The starting design is a 71-residue helical minibinder that lies against an acidic, mostly helical face of its target, a DUF305 domain-containing protein from Actinomycetes. All structures here are models, and the binding effects estimated from them have not been tested experimentally.

Target sequence: MNARRLTLPTITLPTLTLATLLIAGCATETDGHDAGHPESSSAPTSAGTTSTATEDAGAEAHNDADVAFAQGMVPHHAQAVEMADLVLAHDGSTLTDLAEQVKAAQQPEIDQLTEWLTAWGEEVPEGGGEHAAHGSEGMMSAEDMASLEAAQGEEFDLMWLEMMIEHHEGAIAMAQDEVDAGEHPDAVAMAEQIVSTQEAEVEAMRGMIADLEG

Starting binder sequence: RFSDYFNPDFAARLRRRILRALEGDPDRAFNLLDYYRRKFSRSDSARARRALRFLDRLERFVRRVLRRRRQ

In silico complex, binder last:
């Protein structure tokens, strides 16, 4: 029995933790303390409160780079979830743990990006291809996805890893553009995390390819 | 870029993958050939053109193998 594991269970924690923290910070402060004052002192001290409302200020200050980042990344992440679902439906793939990690990390980011676009009054792309033509580097065509679905065994795993590396490199490029030009603090922070975590994931997937090829 | 990965080691690995797929089901071998042809066709570089010529030769070889199996 081979003692090495082909899956990397450690990839999940960094991306999931940060997204969860942002959501919790948003939810606790603005509601329910409506004693008839429209006053900023609506900070009656709630037991167990984490106290910041920075989300509100950030939701209104944004630029065209923030919008382009969010509009490109929504369909980009949606395709990553679709690719992960192909692994989960594929008997015999060794990538199941990685696919679950990708899905678990990407869905909350889709939700947050969608929320920002809605708050900014901007179009939220439908999943699929319509905005992919506007600069989503690294996305798979419908023919590429069909090729992946038709693959089996080790060739499925290798093709998936090669595709996901290219897909991640596209996300890194978009996220770097947001880091360089974005103005919305929380979107820039998400983009910084995407660059860091997805670079690490690319290196891990390259290692998995090397292990599979052997 | 993906086209930057075409080198002798990659070519040797791809040939082995396609020949293994051919042992199972010829459609799997053609699926791989079609996929990599699409990937390398996205670039006009000299390296991408060499990759496409490699894939053309490999496809002709696969088709010769299949014709001999039918005879």
């Amino acid at each position: 029995m081979n003692a090495r594991r082909l899956t990397l269970p450690t990839i999940t924690l960094p991306t999931l933790t940060l997204a969860t923290l942002l959501i919790a910070g948003c939810a606790t402060e603005t509601d329910g303390h409506d004693a008839g004052h429209p006053e900023s002192s609506s900070a009656p001290t709630s037991a167990g409160t984490t106290s910041t409302a920075t989300e509100d200020a950030g939701a209104e200050a944004h630029n065209d780079a923030d919008v382009a980042f969010a509009q490109g990344m929504v369909p980009h992440h949606a395709q990553a979830v679709e690719m992960a679902d192909l692994v989960l439906a594929h008997d015999g793939s060794t990538l199941t743990d990685l696919a679950e990690q990708v899905k678990a990390a990407q869905q909350p980011e889709i939700d947050q990006l969608t929320e920002w676009l809605t708050a900014w009054g901007e179009e939220v792309p439908e999943g699929g291809g319509e905005h992919a033509a506007h600069g989503s580097e690294g996305m798979m065509s419908a023919e590429d996805m069909a090729s992946l679905e038709a693959a089996q065994g080790e060739e499925f795993d290798l093709m998936w890893l090669e595709m996901m590396i290219e897909h991640h490199e596209g996300a890194i490029a978009m996220a770097q553009d947001e880091v360089d030009a974005g103005e919305h603090p929380d979107a820039v922070a998400m983009a910084e995390q995407i660059v860091s975590t997805q670079e690490a994931e690319v290196e891990a997937m390259r290692g998995m390819i090397a292990d599979l090829e052997g | 870029r993906f086209s930057d990965y075409f080198n002798p080691d990659f070519a040797a690995r791809l040939r082995r993958r396609i020949l293994r797929a051919l042992e199972g089901d010829p459609d799997r071998a053609f699926n791989l050939l079609d996929y990599y042809r699409r990937k390398f066709s996205r670039s006009d570089s000299a390296r991408a053109r060499r990759a496409l010529r490699f894939l053309d030769r490999l496809e002709r070889f696969v088709r010769r193998v299949l014709r001999r199996r039918r005879q």

The binder's third helix supplies most of the contacts. Its Tyr35 rests on a target patch that includes Met159 and Met163, while arginines and a lysine from the second and third helices pair with surrounding carboxylates. Below, residues numbered above 71 are the target's, and the rest are the binder's unless marked otherwise.

The first mutant combines p.Phe2Asn and p.Lys39Arg. Phe2 has no lasting target contact, and Lys39 forms a salt bridge with Glu166. Predicted affinity is essentially unchanged, so the starting design remains the running best. Asn2 finds no partner and Arg39 keeps the bridge, suggesting that either positive side chain serves.

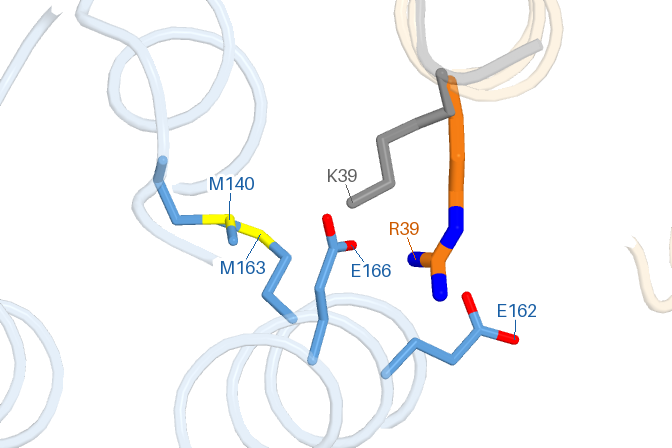
The p.Lys39Arg substitution, with the old side chain in gray, the new one in orange, and target Met140, Glu162, Met163 and Glu166 in blue. Dashes in these pictures mark polar contacts in a single prediction; only those that persist from model to model count as bonds in the text.

Next, p.Arg38Leu replaces an arginine that bridges to Glu143 and Asp144 and hydrogen-bonds to Ser147 and the Glu143 backbone. The calculation disfavors it. Leucine still leans on Glu143 but cannot make those polar bonds, and new contacts elsewhere apparently fail to compensate.

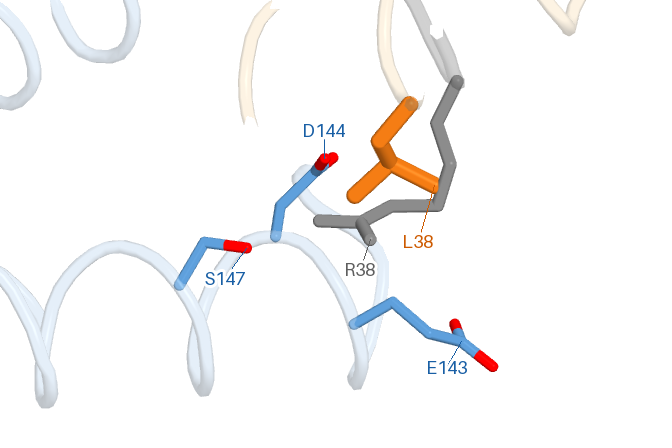
The p.Arg38Leu substitution beside target Glu143, Asp144 and Ser147.

In p.Arg1Leu with p.Asn31Arg, the first position has no steady partner, while Asn31 hydrogen-bonds to the backbone and side chain of Ser147. Predicted affinity decreases. Leu1 grazes Glu137 and Phe2 meets Glu166, but Arg31 holds on to nothing. A short amide probably fits beside Ser147 better than a long arginine does.

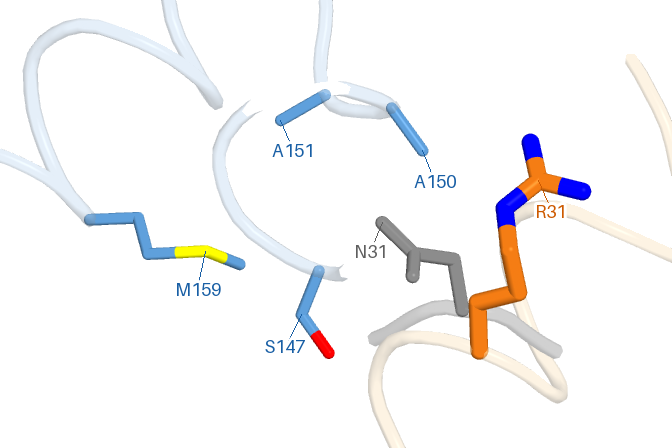
The p.Asn31Arg substitution near target Ser147, Ala150, Ala151 and Met159.

Another mutant, p.Arg1Ala with p.Lys39Ala, trims both the free terminal arginine and the lysine paired with Glu166. It underperforms badly in silico, and the binder cannot be placed reliably. Losing the Glu166 bridge is a plausible cause, though the two substitutions are not separated.

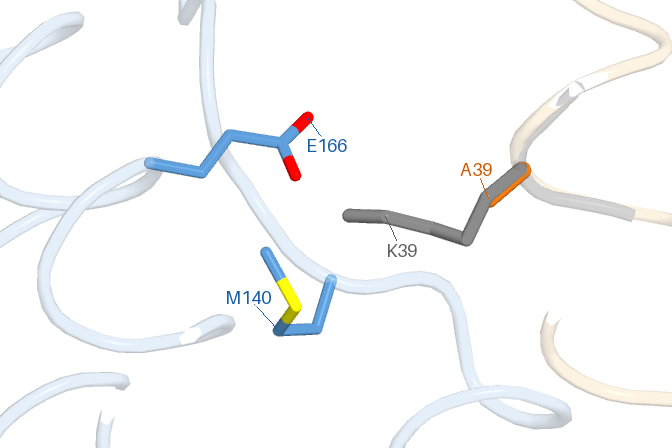
The p.Lys39Ala substitution, overlaid on the earlier pose, with target Met140 and Glu166.

On the second helix, p.Arg20Glu and p.Ala21Arg alter an arginine paired with Glu154 and an alanine that brushes Glu155. Predicted affinity drops sharply, with no dependable binding mode. Glu20 may repel Glu154, and arginine may be too bulky at position 21.

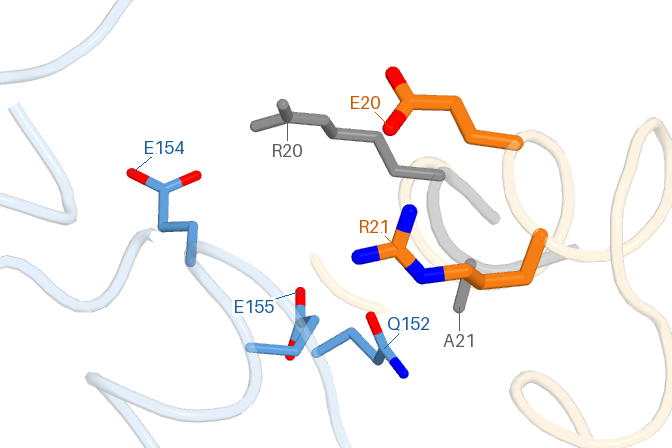
The p.Arg20Glu and p.Ala21Arg substitutions with target Gln152, Glu154 and Glu155.

The pair p.Arg17Tyr and p.Arg38Lys changes two arginines: Arg17 lies on Leu158 and pairs with Glu162, while Arg38 engages Glu143, Asp144 and Ser147. The calculation strongly disfavors this mutant and leaves its placement uncertain. Tyrosine removes a charge and lysine offers fewer hydrogen-bond donors, so either could contribute.

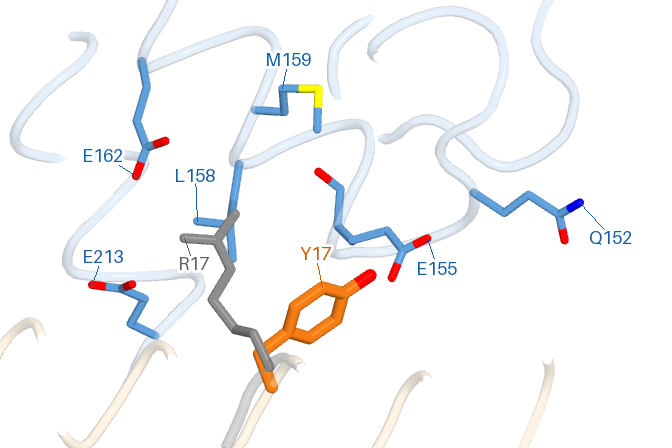
The p.Arg17Tyr substitution, overlaid on the earlier pose, with target residues including Leu158, Glu162 and Glu213.

Next come p.Arg28Tyr and p.Tyr35Leu. Arg28 touches Gln152 and bridges to Glu155, and Tyr35 covers Asp144, Ser147, Met159 and Met163. Together the substitutions are expected to hurt considerably. No trustworthy pose emerges, perhaps because a charge pair and a broad aromatic surface disappear at once.

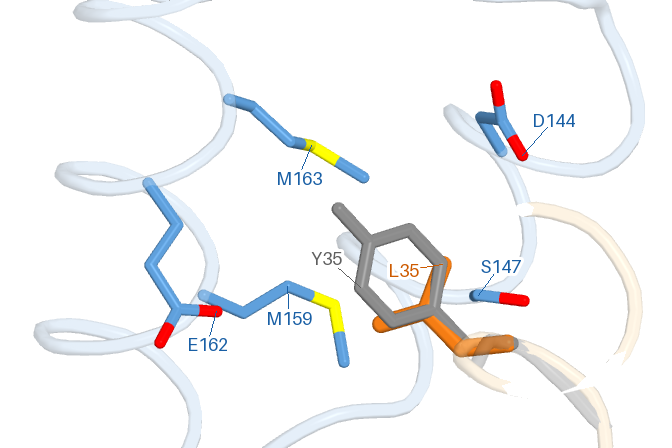
The p.Tyr35Leu substitution, overlaid on the earlier pose, with target Asp144, Ser147, Met159, Glu162 and Met163.

A related mutant joins p.Arg28Tyr to p.Leu32His, replacing both the arginine paired with Glu155 and the leucine resting against it. Predicted affinity falls steeply. Tyr28 hydrogen-bonds to Gln152, and His32 bonds to Glu155 and touches Met159. These contacts seem a poor exchange for the salt bridge and the nonpolar leucine.

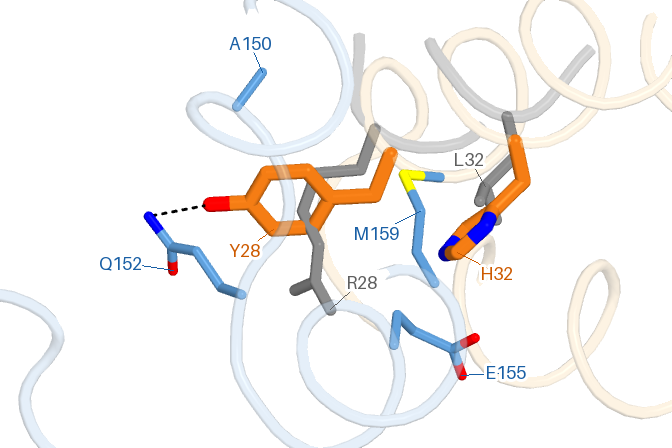
The p.Arg28Tyr and p.Leu32His substitutions with target Ala150, Gln152, Glu155 and Met159.

With p.Asn31Gln and p.Leu32Glu, the amide bonded to Ser147 grows longer and the leucine against Glu155 becomes an acid. The mutant underperforms by a wide margin in silico. Its pose is unresolved, but repulsion between Glu32 and Glu155 is a reasonable suspect.

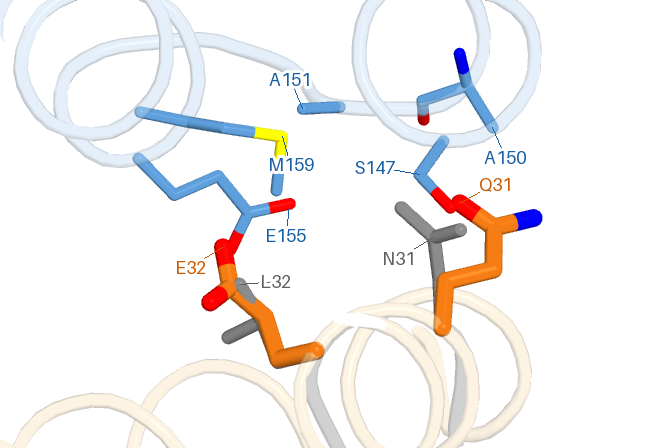
The p.Asn31Gln and p.Leu32Glu substitutions, overlaid on the earlier pose, with target residues including Ser147 and Glu155.

The substitutions p.Arg20Lys and p.Phe40Ala change the partner of Glu154 and a third-helix phenylalanine with no stable target contact. Predicted affinity increases, and both enter the running best. Lys20 keeps the salt bridge and Ala40 stays off the target, so the contacts do not explain the gain.

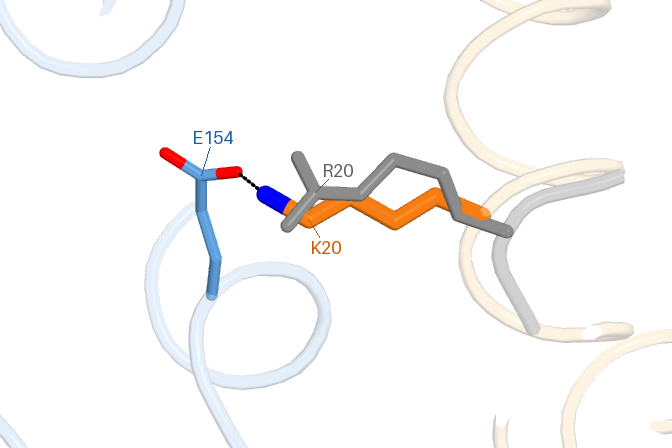
The p.Arg20Lys substitution beside target Glu154.

On that background, p.Ala11Leu enlarges a second-helix residue with no steady partner, and p.Lys20Arg returns the lysine paired with Glu154 to arginine. The calculation favors this mutant, making it the running best, with Leu11 and Ala40 carried forward. Arg20 now only grazes Glu154, and Tyr5 gains a hydrogen bond to the Glu162 backbone. Leu11 makes no lasting target contact; it might improve the binder's own packing, but its effect is not isolated.

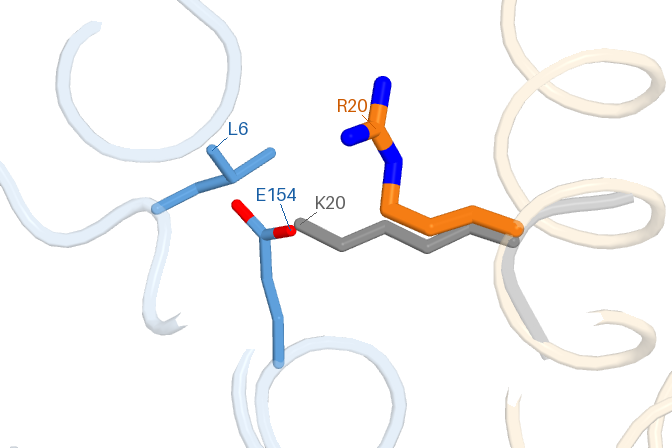
The p.Lys20Arg substitution with the target's Leu6 and Glu154.

The following mutant carries p.Arg17Gly and p.Arg42Asn. In the running best, Arg17 lies on Leu158 and bridges to both Glu162 and Glu213, while Arg42 pairs with Asp144. A large decrease in predicted affinity follows. Gly17 merely skims Glu155, Asn42 has no steady partner, and the binder shifts, with Arg20 taking Glu155 from Arg28. Lost charges and glycine's tendency to loosen helices may both matter.

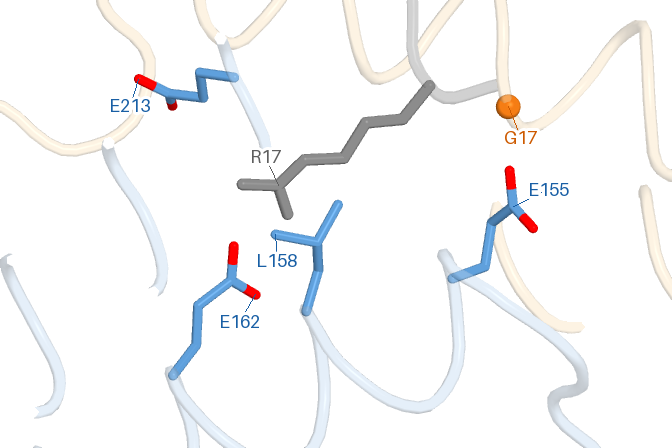
The p.Arg17Gly substitution with target Glu155, Leu158, Glu162 and Glu213.

Pairing p.Arg17Met with p.Tyr35Asn replaces that same bridging arginine and the ring over Met159 and Met163. This is heavily disfavored by the calculation, which finds no convincing pose. Methionine cannot form salt bridges, and asparagine is probably too small and polar to cover the patch.

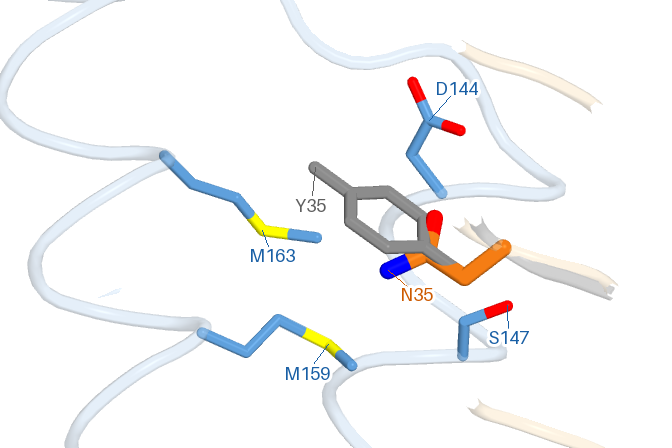
The p.Tyr35Asn substitution, overlaid on the earlier pose, with target Asp144, Ser147, Met159 and Met163.

On its own, p.Asn31Pro replaces the amide bonded to the Ser147 backbone. It is expected to hurt greatly. Proline settles against Ala150 and Ala151, while Arg28 loses its contact with Gln152 and Tyr35 its contact with Ser147. Proline cannot donate the hydrogen bond and likely distorts the third helix too.

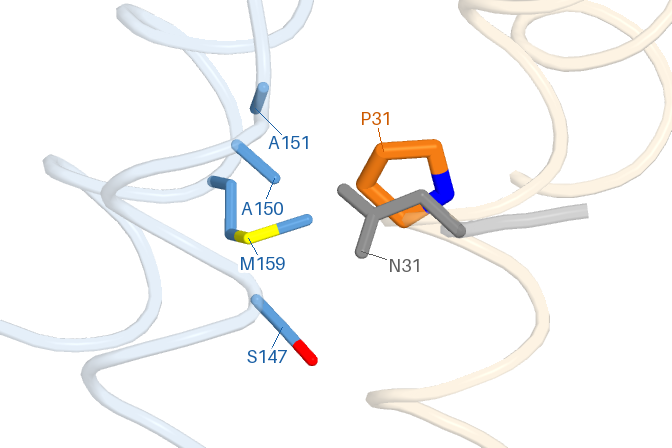
The p.Asn31Pro substitution near target Ser147, Ala150, Ala151 and Met159.

Then p.Lys39Arg returns alone, at the lysine paired with Glu166. The calculation shows no real preference, and the running best keeps lysine. Arg39 preserves the bridge and Arg42 also reaches Glu166, suggesting that charge matters more here than the choice between these side chains.

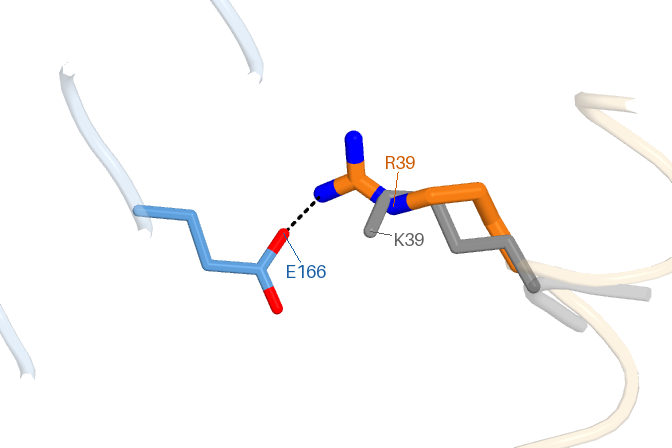
The p.Lys39Arg substitution beside target Glu166.

In p.Ala21Ser with p.Tyr35Leu, the original residues are the alanine brushing Glu155 and the tyrosine on the methionine patch. The mutant underperforms severely in silico. Ser21 has no steady contact, and although Leu35 touches the same residues as tyrosine did, Glu155 switches its salt bridge from Arg28 to Arg17. Leucine may fill the space less well than a flat ring, though serine could share the blame.

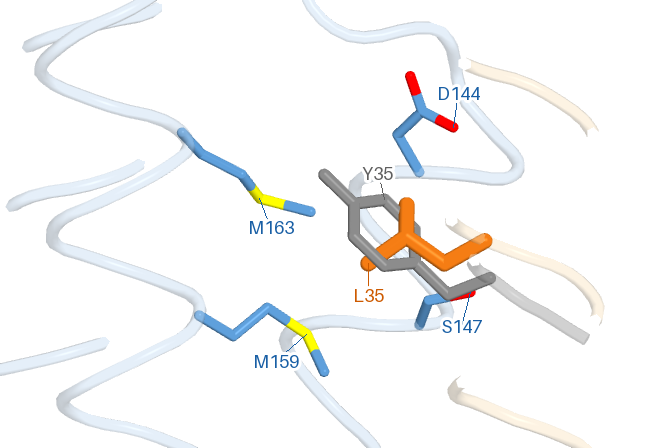
The p.Tyr35Leu substitution with target Asp144, Ser147, Met159 and Met163.

The substitution p.Phe10Tyr adds a hydroxyl to a second-helix ring that only just reaches Glu162. Predicted affinity rises, and this becomes the running best. Tyr10 rests against Glu162 and hydrogen-bonds to it, while Tyr5 gives up its backbone bond there. The hydroxyl probably turns a glancing contact into a specific one.

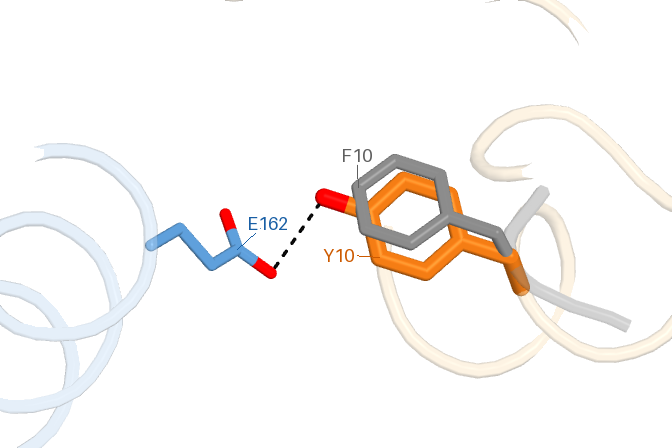
The p.Phe10Tyr substitution beside target Glu162.

The overall best design therefore carries p.Phe10Tyr, p.Ala11Leu and p.Phe40Ala. It far outperforms the starting design in silico, and its interface is modeled with confidence.

Final binder sequence: RFSDYFNPDYLARLRRRILRALEGDPDRAFNLLDYYRRKASRSDSARARRALRFLDRLERFVRRVLRRRRQ

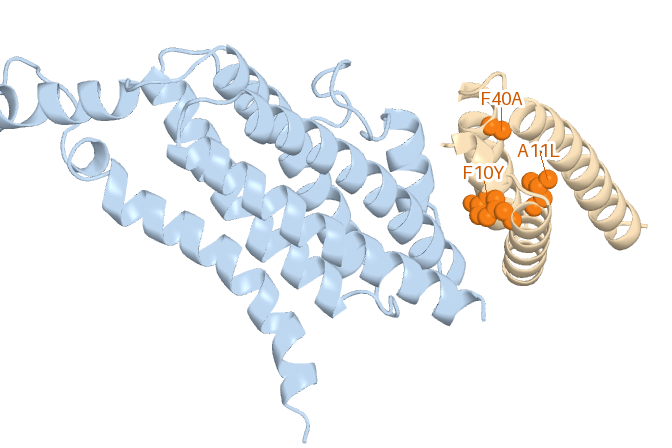
The final complex, with the target in pale blue, the binder in pale orange, and side chains that differ from the start as orange spheres.

For this target, the predictions favor an aromatic residue on the methionine patch, surrounded by positive charges. Tyr35 covers Met159 and Met163, with nonpolar Leu32 nearby and the short amide of Asn31 bonded to Ser147. Around them, Arg13 and Arg17 reach Glu213, Arg17 also meets Glu162, Arg28 pairs with Glu155, and Arg38 and Arg42 engage Asp144. Positions 20 and 39 appear to accept lysine or arginine, and position 10 does better with tyrosine's hydroxyl at Glu162. Leu11 and Ala40 accompany gains without steady target contacts, so positions off the interface also deserve attention.

The calculations argue against removing the bridging charges, placing acids opposite Glu154 or Glu155, shrinking Tyr35, or putting proline or glycine in the contact helices. Of these warnings, only those against leucine at position 38 and proline at position 31 rest on single substitutions; the others are inferred from pairs.